Biochemist: The target is bacterial ribosome-binding factor A: MKTGRDKRIAEEVRREVSQIFHYELSDPRILGATVTGVKVSPDLRFARVYYALPGAEERKAAAAAGLKKSTGFVRHLLTERLNMKFSPQLEFFYDESFEIQDKIEQLFGEIEGSSANSKQS

The starting design is a 69-residue minibinder: SPVDFYIRMFERVERYVKRAGRSGNRERVRELLYPFLELLDSQEDKFDFDFSDIKAKVKSWIKDFDANA

Folding the sequences together gives this model.
């Protein structure tokens, strides 16, 4: 089971990665990207970094490529800032929740419109 | 709470599934189930909450709706 130290380390990773995204990344493909969540594995070897960005529908592939190119830089800064012998390996995941939610709300509307017409509410 | 948002959404989806059964809005409800499962998958790693029971129910509904297509 994870100790309080493990939870503190996960919180530090989240904070530092967010700051690196906001202040340290210059690749125009990832401009405006923000961290929406970080999940660090129980053994601290891996961190899943969730991000979102404006205009994501058209920008997702370019942003993923930019983050892939930036992975080493981000991990290097993270290692320095954590003052640890090593840092977790980073994986970046686009946070699709807002686009998926929009699709779901559209379908809700279609179902409610059809049901209301049928029932004459 | 952000988890409450997904629980409320699940309850709404469940109501549509019960109303759709083998009639009316079946195809639209079936279309809804796939992105809803995708949403739950995308969010489970972000929260300290076990979505597995909810996901299992959605998967069961997908199986039922696909089998009766």
């Amino acid at each position: 089971m994870k100790t309080g130290r493990d939870k503190r380390i996960a919180e530090e990773v989240r904070r530092e990665v967010s700051q690196i995204f906001h202040y340290e990344l210059s690749d125009p493909r990832i401009l405006g990207a923000t961290v929406t969540g970080v999940k660090v594995s129980p053994d601290l070897r891996f961190a899943r970094v969730y991000y979102a960005l404006p205009g994501a529908e058209e920008r997702k592939a370019a942003a993923a490529a930019g983050l892939k190119k930036s992975t080493g830089f981000v991990r290097h800064l993270l290692t320095e800032r954590l003052n640890m012998k090593f840092s977790p390996q980073l994986e970046f995941f686009y946070d699709e929740s807002f686009e998926i939610q929009d699709k779901i709300e559209q379908l809700f509307g279609e179902i409610e419109g059809s049901s209301a017409n049928s029932k004459q509410s | 709470s952000p988890v409450d948002f997904y629980i409320r959404m699940f309850e709404r989806v469940e109501r549509y599934v019960k109303r759709a059964g083998r009639s009316g809005n079946r195809e639209r409800v079936r279309e809804l189930l796939y992105p809803f499962l995708e949403l739950l998958d995308s969010q489970e790693d972000k929260f300290d909450f076990d979505f597995s029971d909810i996901k299992a129910k959605v998967k069961s509904w997908i199986k039922d709706f696909d089998a009766n297509a």

How does it sit?

Structural biologist: Every structure and outcome here is computed rather than measured. Two binder helices lie along the target's helical stretch from E96 to S115. Binder M9, V13, Y16, L32, P35, F36 and L39 cover a hydrophobic stripe of target I100, I104, L107, F108 and I111. At the end of the second helix, binder D45 and K46 reach the target's strands.

Biochemist: In the binder, F5 touches target Q101, R12 meets E105 and F108, N25 hydrogen-bonds to S114 and S115, and L39 lies against S97, I100, Q101 and I104. How would you classify F5->Q + R12->Y + N25->T + L39->R?

Structural biologist: Strongly affinity-reducing in the prediction, with no reliable placement. Arginine at 39 may push a charge into the hydrophobic stripe, though any of the changes could contribute.

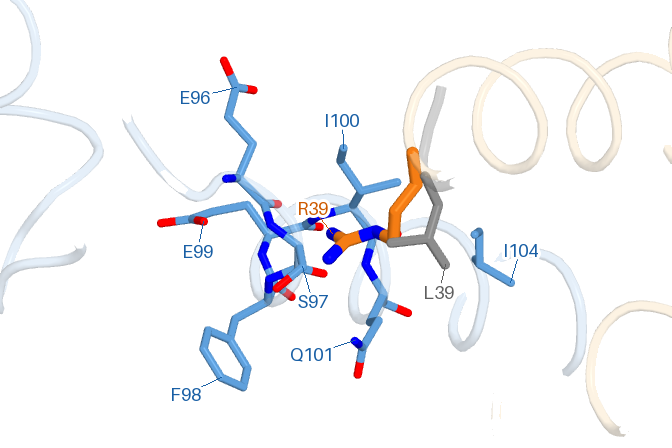
L39->R overlaid on the starting pose near target S97, I100, Q101 and I104, with the old side chain gray, the new orange and target residues blue. Dashes in these pictures mark polar contacts in a single prediction; the discussion ignores those that don't recur across predictions.

Biochemist: Binder F5 touches target Q101 and Y6 grazes it, while S42 and Q43 skim S97, and Q43 also D95. What is the expected effect of F5->L + Y6->F + S42->R + Q43->R?

Structural biologist: It is expected to diminish binding greatly. No dependable pose emerges, so contacts cannot say why.

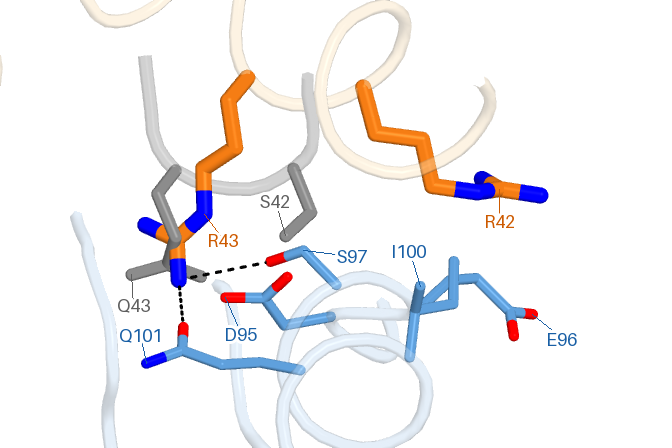
S42->R + Q43->R near target D95, E96 and S97.

Biochemist: Binder P2 has no lasting contact, while K46 touches target Y50 and pairs with D95. Does P2->N + K46->I keep, gain or lose binding?

Structural biologist: It is predicted to gain, and becomes the working design. N2 stays free, I46 rests on target G37 and Y50, and binder D48 gains a salt bridge to target K39. This strand surface plausibly prefers a branched hydrophobe to lysine.

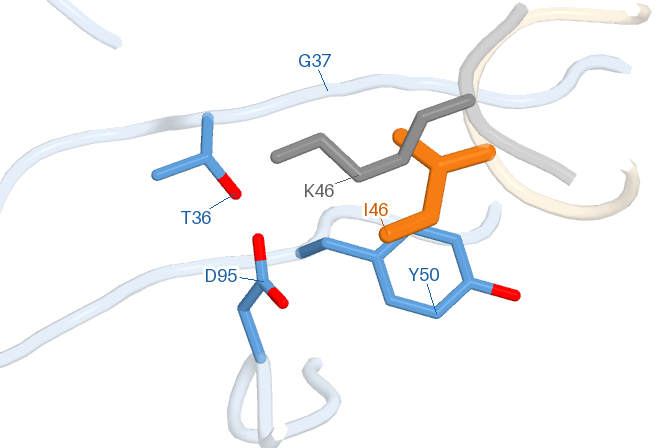
K46->I near target G37, Y50 and D95.

Biochemist: Binder R19 has no steady partner, P35 touches target I104, E38 touches I100, and F47 grazes T36. Is R19->N + P35->A + E38->K + F47->Q an upgrade?

Structural biologist: Yes, a predicted upgrade, and all four carry forward. A35 and K38 keep those contacts, and K38 adds a salt bridge to target E96. N19 and Q47 are unengaged. Binder E31 and Q43 gain contacts, while M9 loses target F108 and D48 its bridge. Removing proline may steady the helix, and lysine probably suits the acidic neighbor.

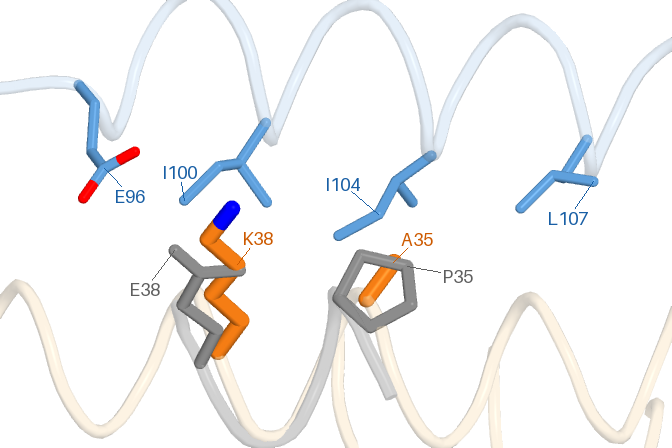
P35->A + E38->K near target E96, I100 and I104.

Biochemist: Binder V3 is free, R12 meets target E105 and F108, S42 skims S97 and I100, and D45 hydrogen-bonds to Y50. True or false: V3->K + R12->K + S42->L + D45->E strengthens binding.

Structural biologist: True, modelled binding improves, making this the working design. K3 stays free, K12 keeps only F108, L42 lies against target E96, and E45 holds Y50 while adding a salt bridge to target R48. Binder Q47 now bonds to the target's T36 backbone, though Q43 loses its bond to D95. Longer reach at 42 and 45 may explain the gain.

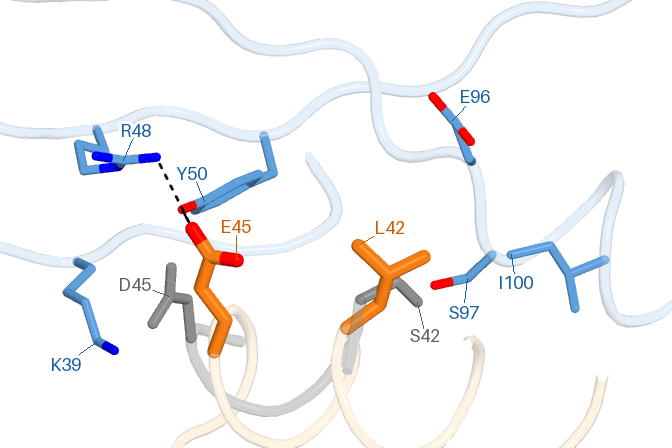
S42->L + D45->E near target R48, Y50 and E96.

Biochemist: Binder K12 touches target F108, E31 touches L107, I46 covers Y50 and D95, and Q47 bonds to T36. Where does K12->R + E31->I + I46->M + Q47->K fall?

Structural biologist: It is computed to reduce affinity. Most contacts persist, but I31 only brushes target K103 and L107, and K47 sits near target R14, where like charges may repel.

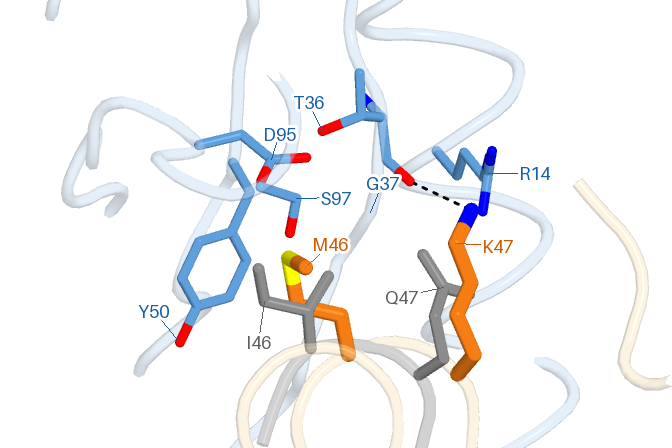
I46->M + Q47->K near target R14, T36 and Y50.

Biochemist: Binder M9 touches target I104, Y16 spans F108, I111 and E112, L32 covers I104, L107 and F108, and K38 pairs with E96. What should M9->V + Y16->F + L32->K + K38->R do?

Structural biologist: Binding is expected to fall sharply. V9 loses contact, F16 lacks the hydrogen bond to E112, K32 leaves I104, and R38 forms no bridge. A charge amid the hydrophobic stripe makes K32 a likely culprit.

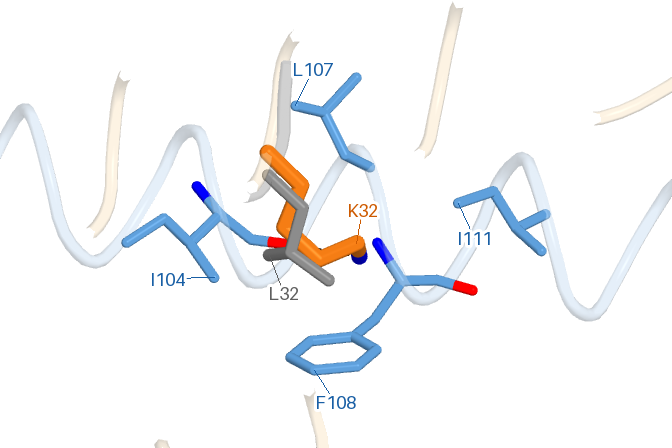
L32->K near target I104, L107 and F108.

Biochemist: Binder Y16 hydrogen-bonds to target E112, and R22 has no steady partner. Would Y16->H + R22->S gain, lose or keep binding?

Structural biologist: It is predicted to keep it, so the working design stands. Histidine reproduces tyrosine's packing and hydrogen bond, suggesting that either polar ring serves, and S22 stays free.

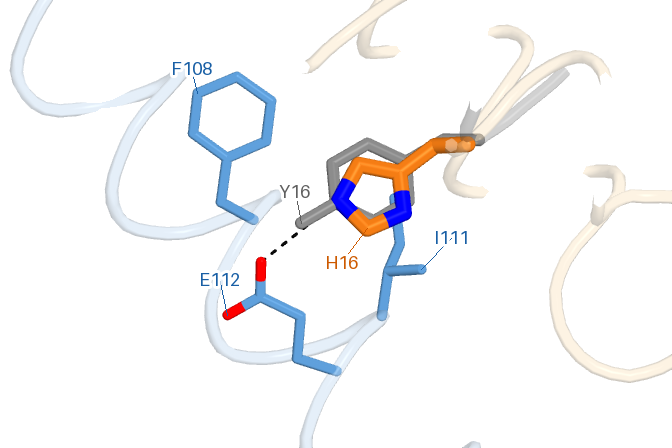
Y16->H near target F108, I111 and E112.

Biochemist: Binder E44 grazes target K39, and Q47 bonds to the T36 backbone. Is E44->P + Q47->G an upgrade?

Structural biologist: No, a large predicted downgrade. P44 makes a backbone hydrogen bond to K39, but G47 loses contact and binder Q43 loses its bond to target S97. Proline and glycine both tend to destabilize helices, so this end may fray.

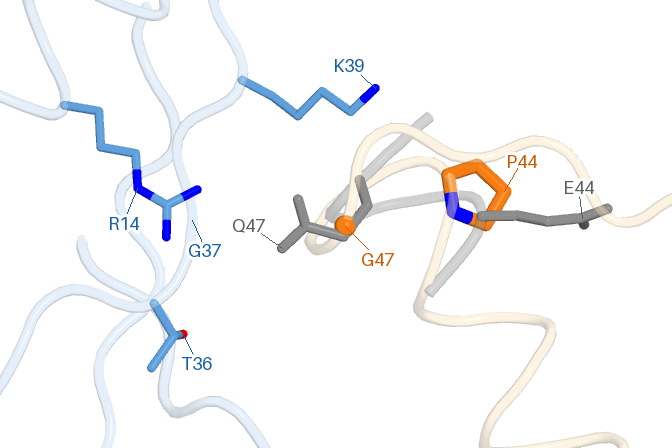
E44->P + Q47->G near target T36 and K39.

Biochemist: Binder Y16 lies across target F108, I111 and E112, and D48, in the loop, pairs with target K2. Does Y16->H + D48->G raise, lower or preserve binding?

Structural biologist: It preserves modelled binding and is not adopted. H16 keeps the contacts while G48 has none, so the K2 bridge seems dispensable.

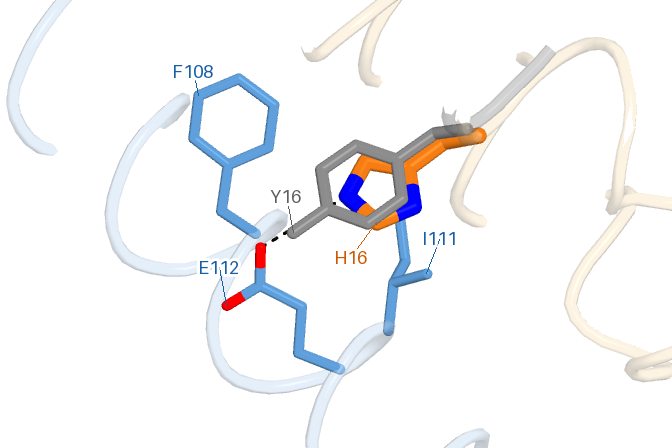
Y16->H beside target F108, I111 and E112.

Biochemist: Binder Q43 bonds to target S97, and I46 covers Y50 and D95. True or false: Q43->K + I46->S strengthens binding.

Structural biologist: False; predicted binding weakens. K43 keeps the bond and adds a salt bridge to D95, but S46 touches only Y50, and binder L39 loses target I100. The lost hydrophobic packing probably outweighs the new bridge.

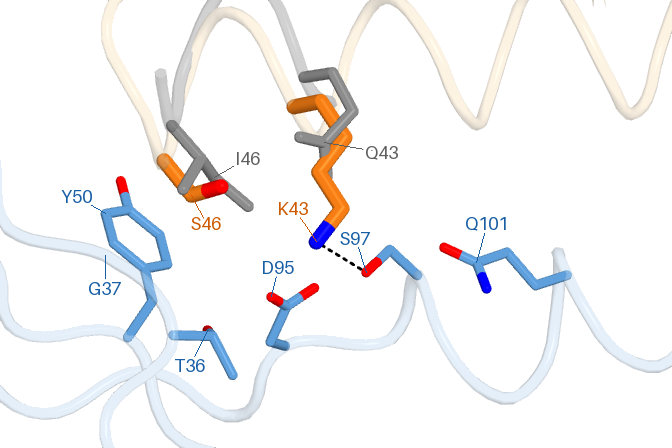
Q43->K + I46->S near target Y50, D95 and S97.

Biochemist: Binder N25 bonds to target S114, S115 and the I111 backbone, E31 touches L107, L32 sits on the stripe, and E44 grazes K39. How do you classify N25->L + E31->M + L32->W + E44->A?

Structural biologist: Affinity-reducing, by prediction. W32 adds I111 and a bond to the I104 backbone, while M31 and A44 keep their predecessors' contacts. However, L25 loses the hydrogen bonds, binder V13 leaves target F108, and binder Y16 loses its E112 bond. The bulky tryptophan may displace the first helix.

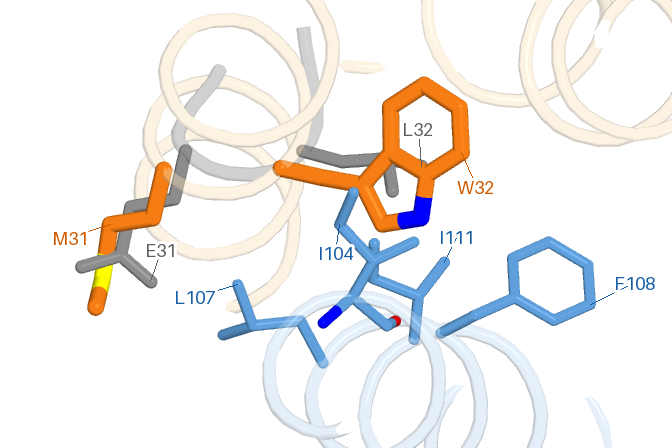
E31->M + L32->W near target I104, L107 and F108.

Biochemist: Binder N25 and L32 start from those same contacts, R28 pairs with target E110 and touches I111, and Q47 bonds to T36. What do you expect from N25->Y + R28->F + L32->W + Q47->N?

Structural biologist: Greatly diminished binding is expected. W32 stays on the stripe, but Y25 and F28 retain only packing against I111, and N47 merely brushes target R14 and T36. Shedding polar contacts at both ends of the helix may be the cost.

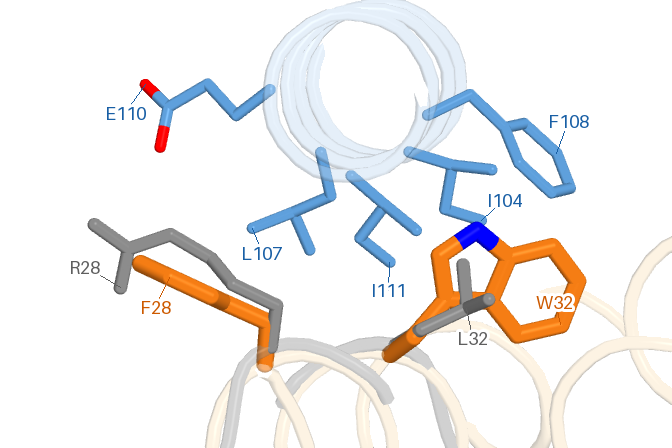
R28->F + L32->W near target L107, F108, E110 and I111.

Biochemist: Binder Y16 spans target F108, I111 and E112, and N25 bonds to I111, S114 and S115. Does Y16->A + N25->V keep, gain or lose binding?

Structural biologist: It keeps it in the prediction, without replacing the working design. A16 loses contact and V25 only leans on I111 and S114. Binder V29 and L32 now reach target I111, and R28 reaches L107, which may compensate.

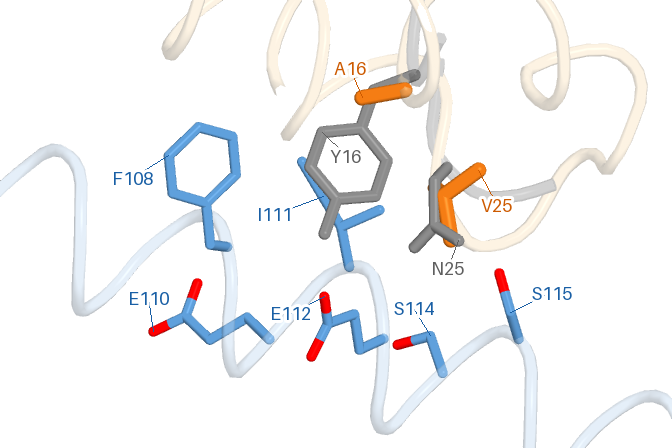
Y16->A + N25->V near target I111, E112, S114 and S115.

Biochemist: Binder N25 has those hydrogen bonds, and L42 rests on target E96. Is N25->H + L42->P an upgrade?

Structural biologist: No, a steep computed downgrade. H25 keeps the I111 backbone bond but not the serine bonds, and P42 only skims target S97. Binder I46 loses target D95, and Q47 its T36 bond. Since position 25 can tolerate valine, proline distorting the helix is the likelier cause.

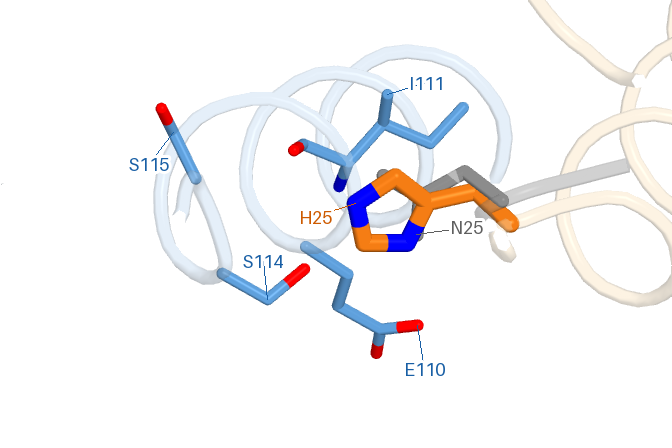
N25->H near target I111, S114 and S115.

Biochemist: Binder F5 grazes target Q101, E31 touches L107, L32 covers I104, L107 and F108, and E45 holds R48 and Y50. Does F5->M + E31->M + L32->Y + E45->V raise, lower or preserve binding?

Structural biologist: It lowers predicted binding. M5 settles against Q101, but M31 loses contact, Y32 keeps only L107, and V45 has just a backbone bond to target K39. Poorer fit on the stripe and the missing carboxylate could both matter.

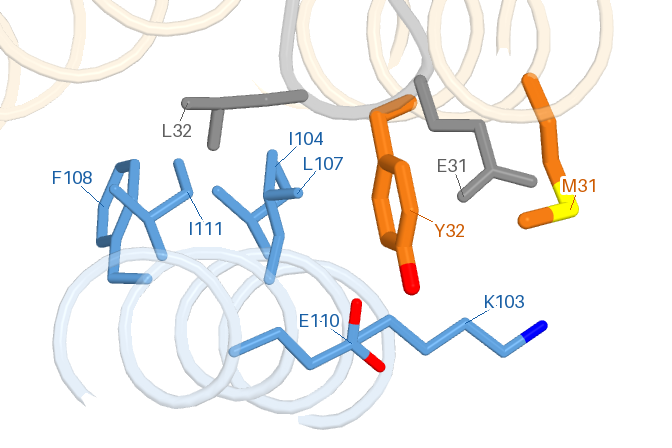
E31->M + L32->Y near target I104, L107 and F108.

Biochemist: Binder K12 and Y16 touch target F108, Y16 bonds to E112, N25 bonds to I111 and the serines, and E31 touches L107. True or false: K12->R + Y16->N + N25->T + E31->I strengthens binding.

Structural biologist: False; computed binding is essentially unchanged, and the working design stays. N16 leaves F108 but keeps the E112 bond, T25 only touches I111, and I31 retains L107. Salt bridges from R12 to target E105 and E112, with extra packing around I111, may offset the losses.

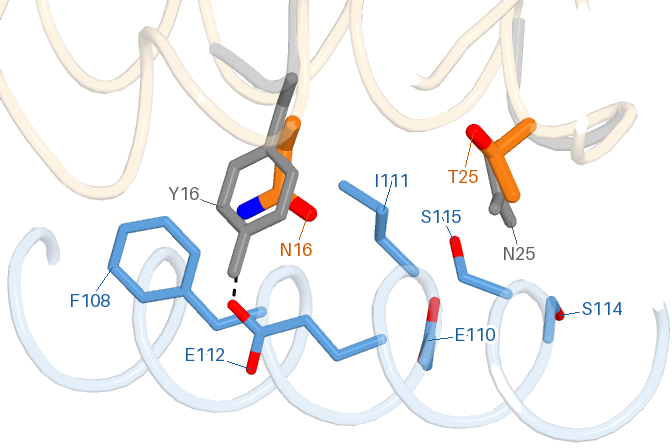
Y16->N + N25->T near target F108, I111, E112 and S114.

Biochemist: Binder N25 bonds to target I111, S114 and S115, and E45 holds R48 and Y50. How would you classify N25->T + E45->D?

Structural biologist: Affinity-reducing, as modelled. T25 loses the hydrogen bonds, D45 keeps both partners, and binder Q47 loses its T36 bond. Threonine is tolerated in the previous variant, so the shorter aspartate may be shifting the helix end, but the contacts do not settle it.

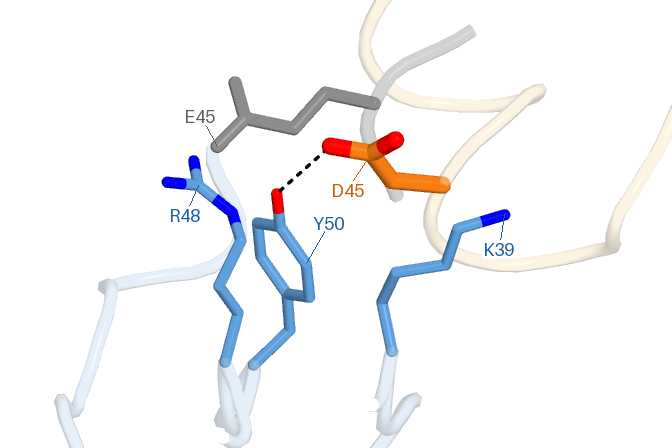
E45->D near target K39, R48 and Y50.

Biochemist: Which design comes out best overall?

Structural biologist: The working design, carrying P2->N + V3->K + R12->K + R19->N + P35->A + E38->K + S42->L + D45->E + K46->I + F47->Q. It is predicted to bind far better than the start, with a confidently modelled interface.

Its sequence is: SNKDFYIRMFEKVERYVKNAGRSGNRERVRELLYAFLKLLDLQEEIQDFDFSDIKAKVKSWIKDFDANA

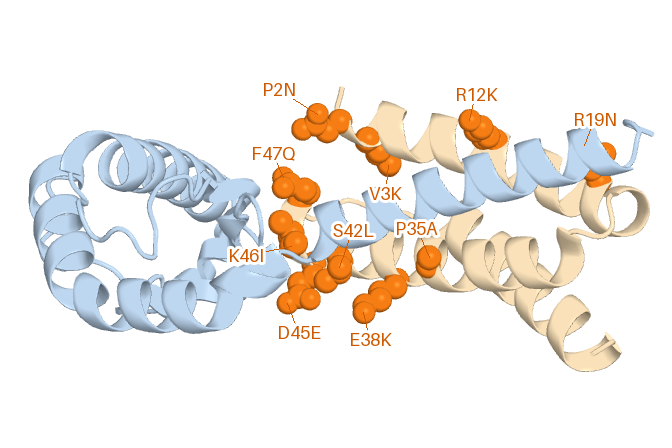
The final complex, with the target pale blue, the binder pale orange and side chains that differ from the start as orange spheres.

Biochemist: What does this target want from a binder?

Structural biologist: The changes come in groups, so individual preferences are inferences. The predictions favor hydrophobic cover for the target's stripe from I100 to I111, supplied by binder M9, V13, L32, A35, F36 and L39. Around it they favor complementary charges: binder R28 for target E110, and K38 for E96, with L42 alongside. At the strands, they favor glutamate at binder 45 for target R48 and Y50, a branched hydrophobe at 46, and a neutral hydrogen-bonding glutamine at 47.

Binder positions 16, 25 and 48 look more forgiving. The predictions disfavor positive charge at 32, 39 or 47, large aromatics at 32, a small polar residue at 46, and proline or glycine in the latter part of the second helix.